Designing a minibinder for a Chloroflexota FHA domain-containing protein

How can a small protein grip a surface that mixes exposed strands with loops, and nonpolar patches with charges? Backbone groups need hydrogen-bond partners, nonpolar side chains need a fitting cover, and charged groups must be repaid for the water they lose. This site on an FHA domain-containing protein from Chloroflexota poses all three problems at once.

Target sequence: MAGETRKFDHDTNPELTADPAIKPIDLGMPRPWRIALRLMDFQMQMIFDLGGTIVIGRAHPESGFYPDVDLGGFKGNEMGVSREHLYFKLDGDRVTVIDNGSANGTHLNGVWMKPHEAYPIRHGDEITLGLMKLQVELLTNPFF

Starting minibinder, 93 residues: QDWPTINLGPPTEQEIMQRFSAVRGRMSPGLRRLFIQQLTLVFGSRRIAEEAAELLENRDFDRLNELLDALTPEKRARFMRLLQYFRTKILSQ

Here is the predicted structure of the unmutated complex.
């Protein structure tokens, strides 16, 4: 008969204001892939961690857009790289890439990518954004 | 083949806020409700959570940093992770 005591404490805490059904999202501790993009025309590489979505493109401060990987410093505009050109995403444990309706298109290993479709990526794949040639290296997760 | 390497590293707080604010306008109403609920858990107040969301929309990061300075380091880090999480969700809509 006395099974309602906990209800009073939880139901009457106004400082939290959270509905008991509202829970923190489990954001996880992602174990990201470490990815190298080898800029073939410049003999340089950029390394980043992929745990969610990484936007590849060139910054456009006038519209307030800033990609995660900014190719503007490597003649991205002249080589036809769009502001929001390509996404790298994790889909489960697979790395995928998506062309975001770029002006000059994206090719994966010489094959045109249909915009907005996800393509799996493998170590050593070549991705061309307009004229910008990148070789992708999927490196081991640095936490293992 | 030892090419010069630029390690991008994790984004700074400013970069996280800036990148989120660039896509916030694309957020669906349902996703926005969830976002405000998650910020409410961080700040302990819906009013403050909505103020923080408005400051992000207006790119008023100085005022936003004043709100964030009142959080524990753990809650501040969670705020930044929530921005990254919701940016990914916005870009997946």
């Amino acid at each position: 008969m006395a099974g309602e005591t906990r209800k009073f404490d939880h139901d009457t805490n106004p400082e939290l204001t959270a509905d008991p059904a509202i829970k923190p999202i489990d954001l996880g501790m992602p174990r990201p892939w470490r990815i190298a993009l080898r800029l073939m025309d410049f003999q340089m590489q950029m390394i980043f961690d992929l745990g969610g979505t990484i936007v590849i493109g060139r910054a456009h401060p006038e519209s307030g857009f800033y990609p995660d990987v900014d190719l503007g410093g490597f003649k991205g505009n002249e080589m036809g790289v769009s502001r929001e050109h390509l996404y790298f995403k994790l889909d489960g444990d697979r790395v995928t890439v998506i062309d975001n309706g770029s002006a000059n298109g994206t090719h994966l290993n010489g094959v045109w990518m249909k915009p907005h479709e996800a393509y799996p990526i493998r170590h050593g794949d070549e991705i061309t954004l307009g004229l910008m040639k990148l070789q992708v290296e999927l490196l081991t997760n640095p936490f293992f | 083949q030892d090419w010069p390497t630029i390690n991008l590293g994790p984004p700074t707080e400013q970069e996280i806020m800036q990148r989120f604010s660039a896509v916030r306008g694309r957020m669906s109403p349902g996703l926005r409700r969830l976002f405000i609920q998650q910020l409410t858990l961080v700040f302990g107040s819906r009013r403050i959570a909505e103020e923080a969301a408005e400051l992000l929309e207006n790119r008023d990061f100085d005022r936003l940093n004043e709100l964030l300075d009142a959080l524990t380091p753990e809650k501040r880090a969670r705020f930044m992770r929530l921005l990254q999480y919701f940016r990914t969700k916005i870009l997946s809509q």

All structures and binding effects here are computed, not measured, with a model scoring each interface. Each design mutates the baseline, meaning the best binder so far, and is compared with it. Residues belong to the binder unless marked as the target's.

At the start, the binder's N-terminal strand pairs with the backbone of target Q45 and I47. Its helices meet the target loop from I22 to L27 and the surface around target F65, D68, E84 and Y87.

What does I6→L do in the binder's strand? Predicted binding is essentially unchanged, and isoleucine stays. Leucine gives up contact with target M44 and F74 but keeps the backbone hydrogen bonds to target Q45 and I47. The pairing may matter more than the exact branching of this side chain.

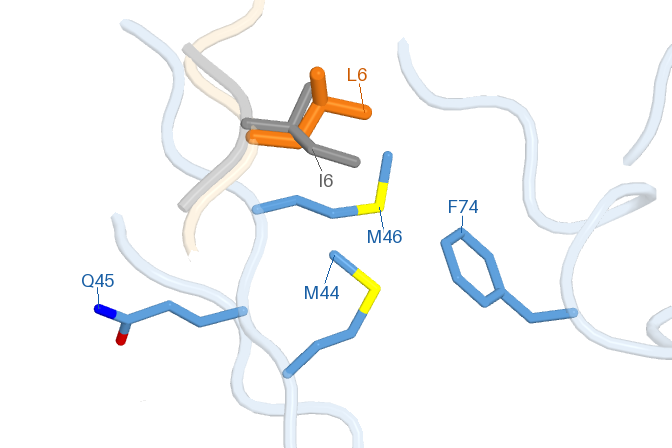
I6→L, with the old side chain gray, the new one orange, and target M44, Q45, M46 and F74 blue. In every panel, a dashed line is a polar contact in that particular model; some don't hold up in repeat predictions, and the text doesn't count them.

How does L91→H fare in helix 5? It is predicted to bind more weakly and is dropped. Histidine still lies against target Y87 and adds target T53, while T88 reaches target G52, but S92 loses its hydrogen bond to target K89. The added contacts apparently do not repay that loss or the more polar ring.

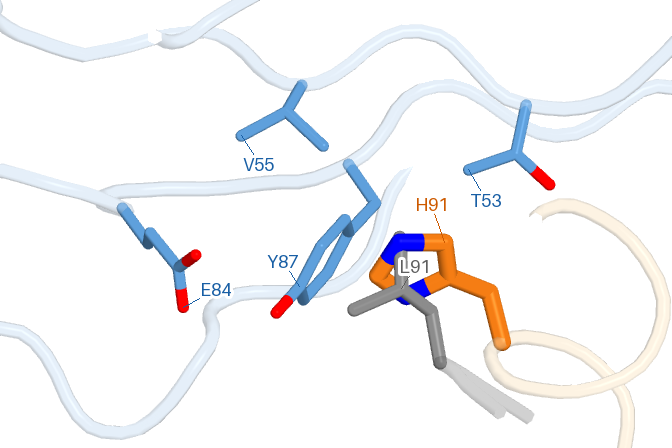
L91→H beside target T53, V55, E84 and Y87.

What follows from A22→G in helix 1? Predicted binding improves, and this design becomes the baseline. Alanine rests against target F65, whereas glycine only grazes target G64 and F65. New contacts form elsewhere: R19 with target Y66, V23 with target F65, and R59 with target G64. Glycine usually costs helix stability, but removing the methyl group may let this helix settle closer to the target loop.

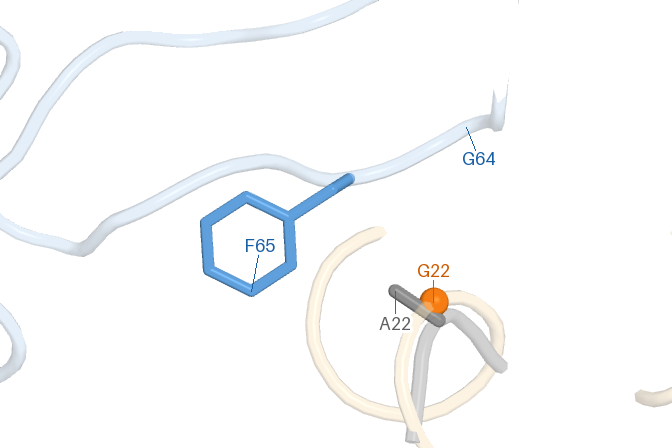
A22→G beside target G64 and F65.

What is the effect of R26→A, a turn further along? The mutation is computed to be unfavorable, so arginine stays. Its salt bridge to target E84 disappears, as do the contacts of V23 with target F65 and P4 with target M44. R24 also comes near the like charge of target R83. The bridge plausibly helps position helix 1.

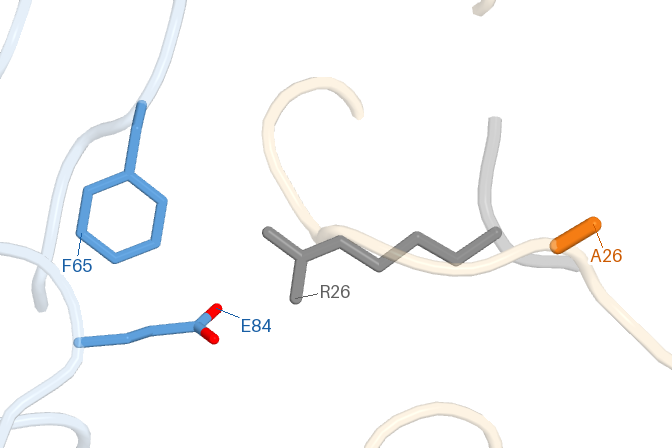
R26→A beside target F65 and E84.

How does Q1→Y/P4→I/L41→W/R46→L compare? It is far inferior by the score and is discarded. Y1 moves from a light touch on target R38 to lie against target Q43, and I4 adds backbone pairing with that residue. W41 keeps leucine's contacts with target I22, K23 and P24 and adds a hydrogen bond to the backbone of target I22, while L46 loses only a faint touch on target L16. These contacts do not explain the large drop.

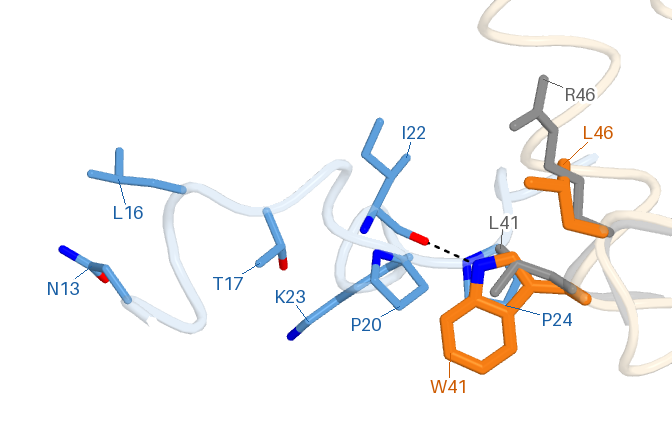
L41→W/R46→L with target residues including L16, I22, K23 and P24.

What happens with I6→A in the strand? Predicted binding is greatly reduced, and the baseline stands. Position 6 loses target M44 and its backbone pairing with target Q45 and I47, the binder shifts, and L8 lets go of target M46 and I47. Since leucine is tolerated here, a bulky aliphatic side chain probably helps seat the strand so that its backbone can pair.

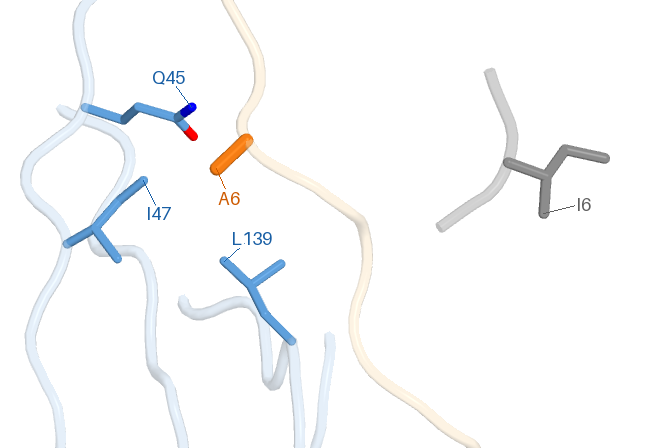
I6→A near target Q45, I47 and L139, with the old binder laid onto the new pose.

Where does D2→E/I6→L/N7→R/A70→G rank? It is inferior by the score and is not kept. Positions 2 and 70 have no lasting target contact before or after. L6 keeps the pairing and trades target M44 for target M46, while P4 also loses target M44. N7 lightly touches target R34, so R7 puts positive charges side by side. That repulsion is a likely cost, despite a new salt bridge from R47 to target D9, though it is not tested alone.

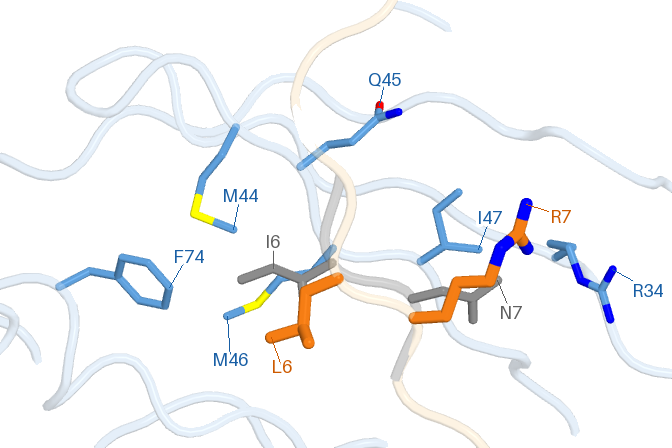
I6→L/N7→R with target residues including R34, M44, M46 and I47.

What comes of R19→I/R46→L/R78→V/R87→I? The design is predicted to bind far more weakly and is set aside. It cannot be placed reliably on the target, so only the old contacts offer clues. R19 and R87 form salt bridges with target D68, R78 hydrogen-bonds to the backbone of target I25, and R46 just brushes target L16. Aliphatic side chains cannot supply those polar interactions, although the share of each mutation is unknown.

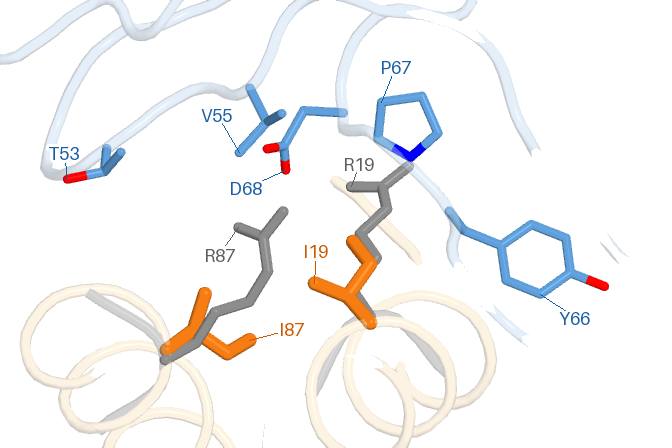
R19→I/R87→I laid onto the earlier design's pose, near target T53, V55, Y66, P67 and D68.

How does Q1→D/Q18→R/R59→H fare? It comes out about level by the score, so the baseline is retained. D1 turns a faint contact with target R38 into a salt bridge, and R18 lies against target Y66 as glutamine does. H59 loses arginine's hydrogen bond to the backbone of target G64, and P4 loses target M44. Gains and losses may cancel.

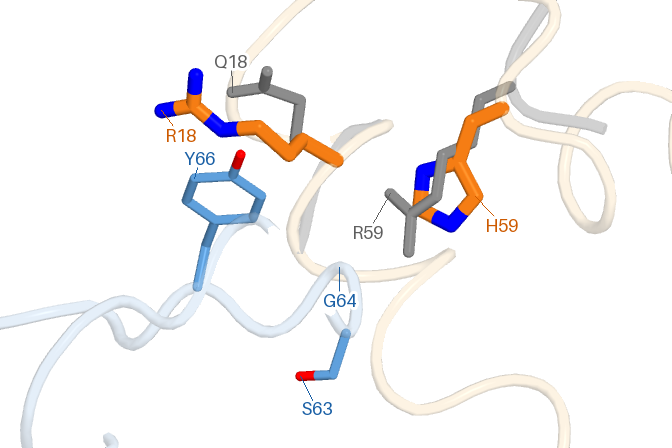
Q18→R/R59→H beside target S63, G64 and Y66.

What does R59→N/Y85→F/L91→D do? It is computed to be strongly unfavorable and is dropped. F85 keeps tyrosine's contacts with target I25 and L27, but N59 loses target G64, D91 leaves target Y87, and S92 no longer hydrogen-bonds to target K89. A short, charged aspartate is a poor substitute for leucine against an aromatic ring, which makes position 91 a reasonable suspect.

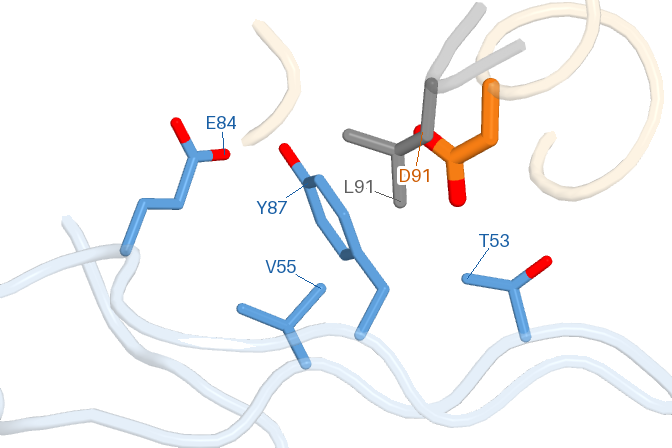
L91→D beside target T53, V55, E84 and Y87.

What is the result of P4→N/L8→A/R46→P/L91→F? Predicted binding is reduced, and nothing carries forward. F91 adds target T53 and V55 to its contact with target Y87, and N4 adds backbone pairing with target Q43. However, A8 loses target M46 and F48, and neither it nor I6 still pairs with target I47. Fraying at this end of the strand may outweigh the gains, and proline could also disturb helix 3.

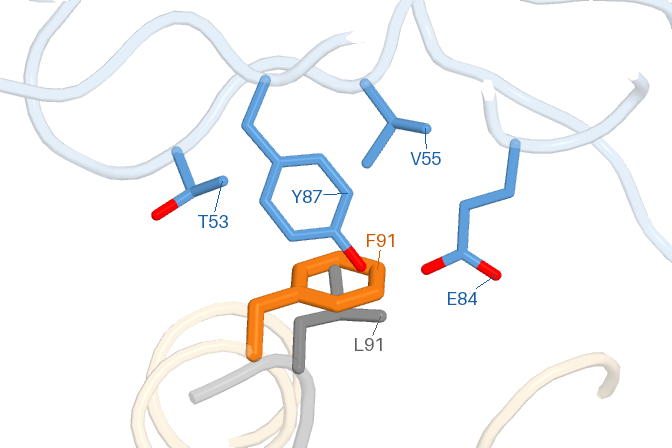
L91→F beside target T53, V55, E84 and Y87.

How does W3→L/T5→L/G44→Y compare? It is predicted to bind much more weakly, leaving the baseline in place. L3 gains target Q45 but lacks tryptophan's reach to target M40. L5 still touches target Q45 and I47 without threonine's hydrogen bond to the glutamine, and S92 loses target K89. Y44 gains contacts with target N13 and L16. Losing the broad ring or the hydroxyl could be costly, as could replacing a flexible loop glycine.

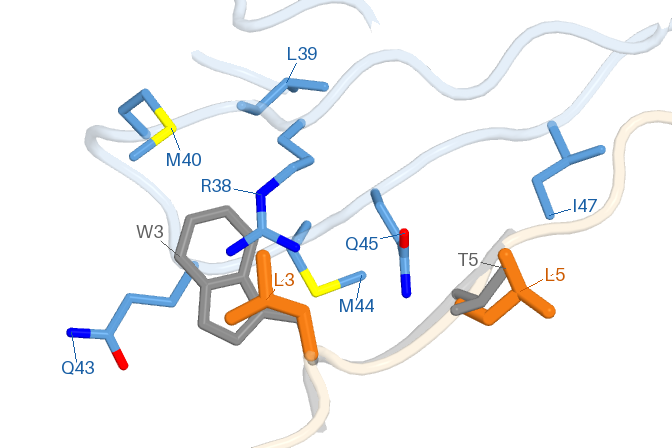
W3→L/T5→L with target residues including R38, M40, Q43, M44, Q45 and I47.

What follows from R26→Q/Q38→D/R46→L? Predicted binding falls sharply, and the design is discarded. Q26 loses the salt bridge to target E84, D38 loses glutamine's hydrogen bonds to the backbone of target K23 and I25, and L46 has no lasting contact. The binder shifts, taking Q37 off target I22 and L41 off target K23 and P24. Aspartate is shorter than glutamine and lacks its amide donor, which may help release this loop.

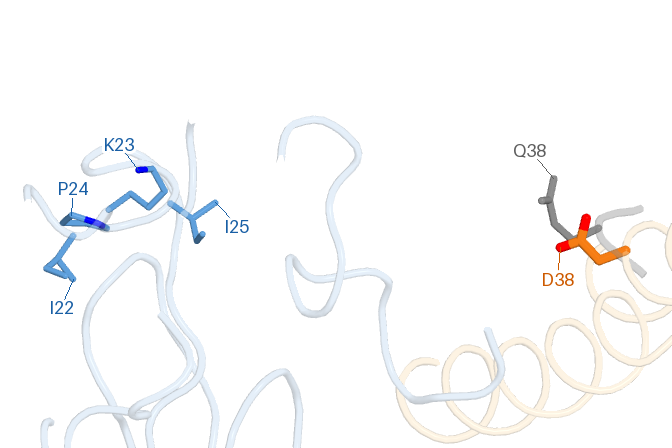
Q38→D beside target I22, K23, P24 and I25.

What does Y85→F do on its own? There is no appreciable change in predicted binding, and tyrosine stays. Either ring lies against target I25 and L27, so the hydroxyl seems dispensable. This points to R59→N or L91→D as the source of the earlier loss in the design that includes them.

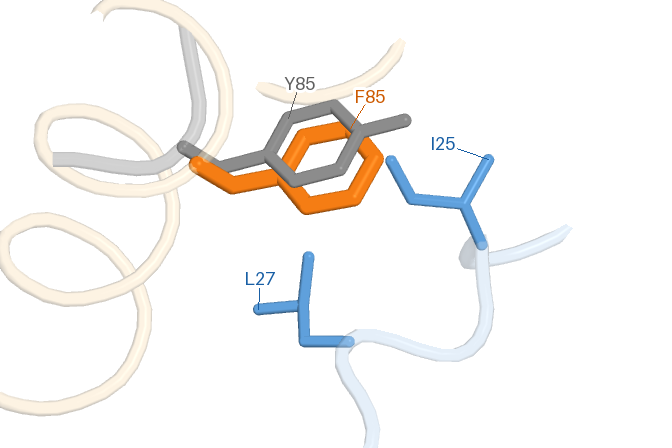
Y85→F beside target I25 and L27.

Where does N7→D/Q18→R/L34→E rank? It is predicted to bind more tightly, and all three mutations enter the baseline. Where asparagine only brushes the target, D7 forms a salt bridge with target R34 and rests against target I47. R18 and E34 keep the existing contacts with target Y66 and I25, respectively. R19 gains a hydrogen bond to the backbone of target P67, while L8 loses target F48 and R59 no longer lies against target G64. The new charge pair is an appealing explanation, mirroring the repulsion with R7, but no design isolates it.

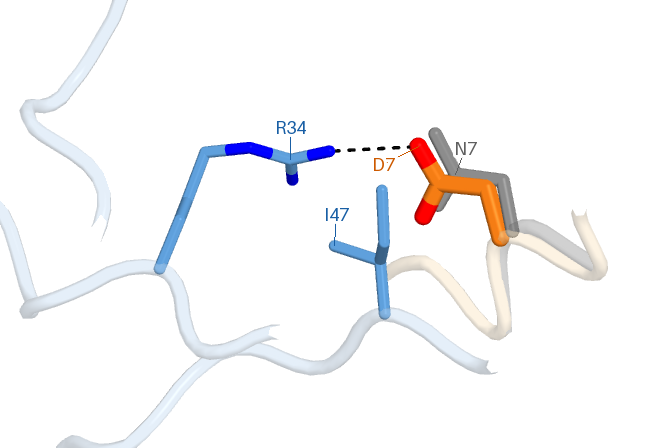
N7→D beside target R34 and I47.

What happens with D7→F/L41→Q/R81→I/Y85→E? The result is far inferior by the score and is not kept. No dependable binding pose emerges, so any explanation rests on the baseline. Phenylalanine cannot form the salt bridge to target R34, and position 81 changes beside target L27. Q41 and E85 put polar groups where leucine and tyrosine cover target I22, P24, I25 and L27. Both the strand and the loop contacts probably suffer.

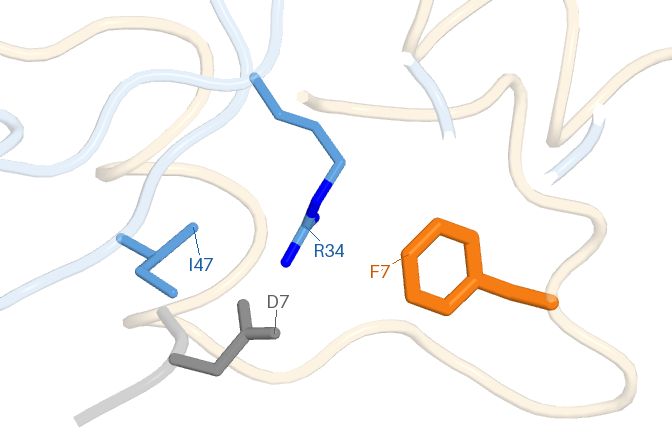
D7→F laid onto the earlier design's pose, beside target R34 and I47.

How does L8→Y/G22→N/Q38→F fare? The combination is computed to be highly unfavorable, and the baseline holds. Y8 keeps leucine's contacts and adds target F48. F38 touches target L27 but loses the hydrogen bonds to the backbone of target K23 and I25, while N22 makes no lasting contact. The binder shifts, and R18 and R19 leave target Y66. This fits a need for a small residue at 22 and a hydrogen-bonding one at 38, without separating the two.

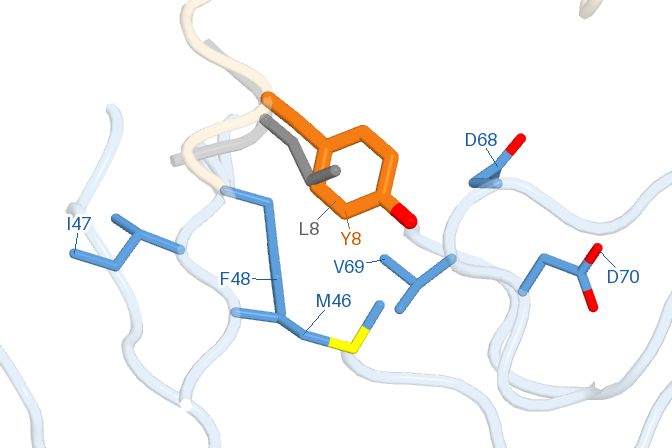
L8→Y with target residues including M46, I47, F48 and V69.

What comes of Q1→D/R24→A/R81→K/T88→D? It is superior by the score and becomes the baseline. D1 replaces a hydrogen bond to target R38 with a salt bridge. D88 gives up threonine's close fit against target G52 and T53 but hydrogen-bonds to the side chain of target T53 as well as its backbone. K81 only skims target L27, where arginine rests against it, and position 24 has no lasting contact either way. The new polar interactions may contribute, though Q1→D also appears in an earlier design with unchanged predicted binding, and the credit belongs to the set.

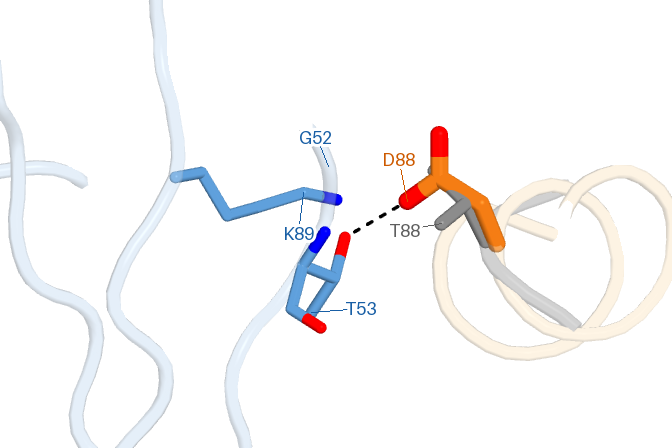
T88→D beside target G52, T53 and K89.

What is the effect of R26→M in helix 1? Predicted binding is reduced, so arginine remains. As with alanine, the salt bridge to target E84 and the contact of V23 with target F65 both vanish, although L8 regains target V69. Methionine offers much of arginine's length, which suggests that the charged tip is what matters.

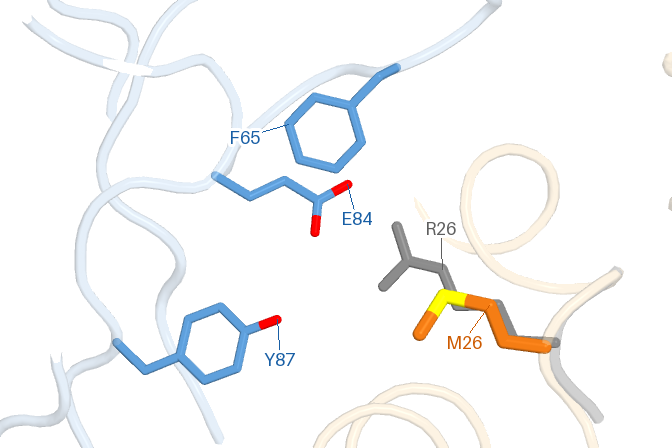
R26→M beside target F65, E84 and Y87.

The best design overall carries Q1→D/N7→D/Q18→R/A22→G/R24→A/L34→E/R81→K/T88→D. It is predicted to bind far more tightly than the starting minibinder, and its interface is modelled with confidence.

Its sequence: DDWPTIDLGPPTEQEIMRRFSGVAGRMSPGLRREFIQQLTLVFGSRRIAEEAAELLENRDFDRLNELLDALTPEKRARFMKLLQYFRDKILSQ

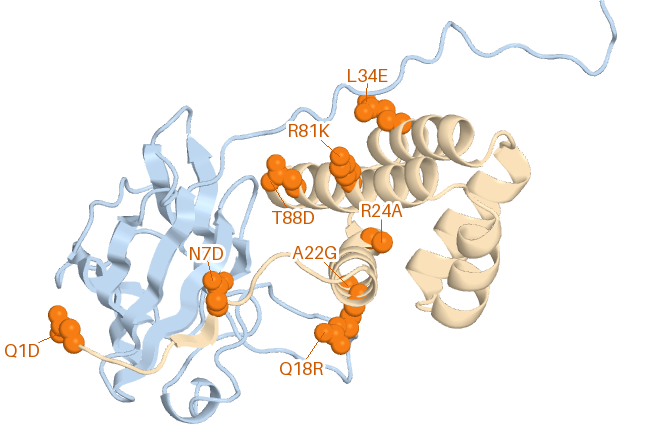
The whole final complex, with the target pale blue, the binder pale orange, and side chains that differ from the start as orange spheres.

What, then, does this target want from a binder? The predictions favor a strand paired with target Q45 and I47, supported by bulky nonpolar side chains at 6 and 8, with W3 and T5 retained. Acidic residues at 1 and 7 complement target R38 and R34, though both enter alongside other mutations. On helix 1, the predictions favor glycine at 22 beside target F65 and arginine at 26 facing target E84, each supported by single mutations.

Evidence from combined mutations favors keeping R19 and R87 against target D68, Q38 and R78 as hydrogen-bond partners for the backbone around target I25, and leucine at 41 with an aromatic ring at 85 to cover that loop's nonpolar side chains. Near the C-terminus, the favored arrangement is a residue at 88 that hydrogen-bonds to target T53 and leucine at 91 against target Y87. The predictions argue against alanine at 6 or 8, positive charge at 7, polar replacements at 91, and removing the salt-bridging arginines. They also caution against adding bulk just to gain contacts, since a side chain can touch more of the target in a design that is predicted to bind more weakly.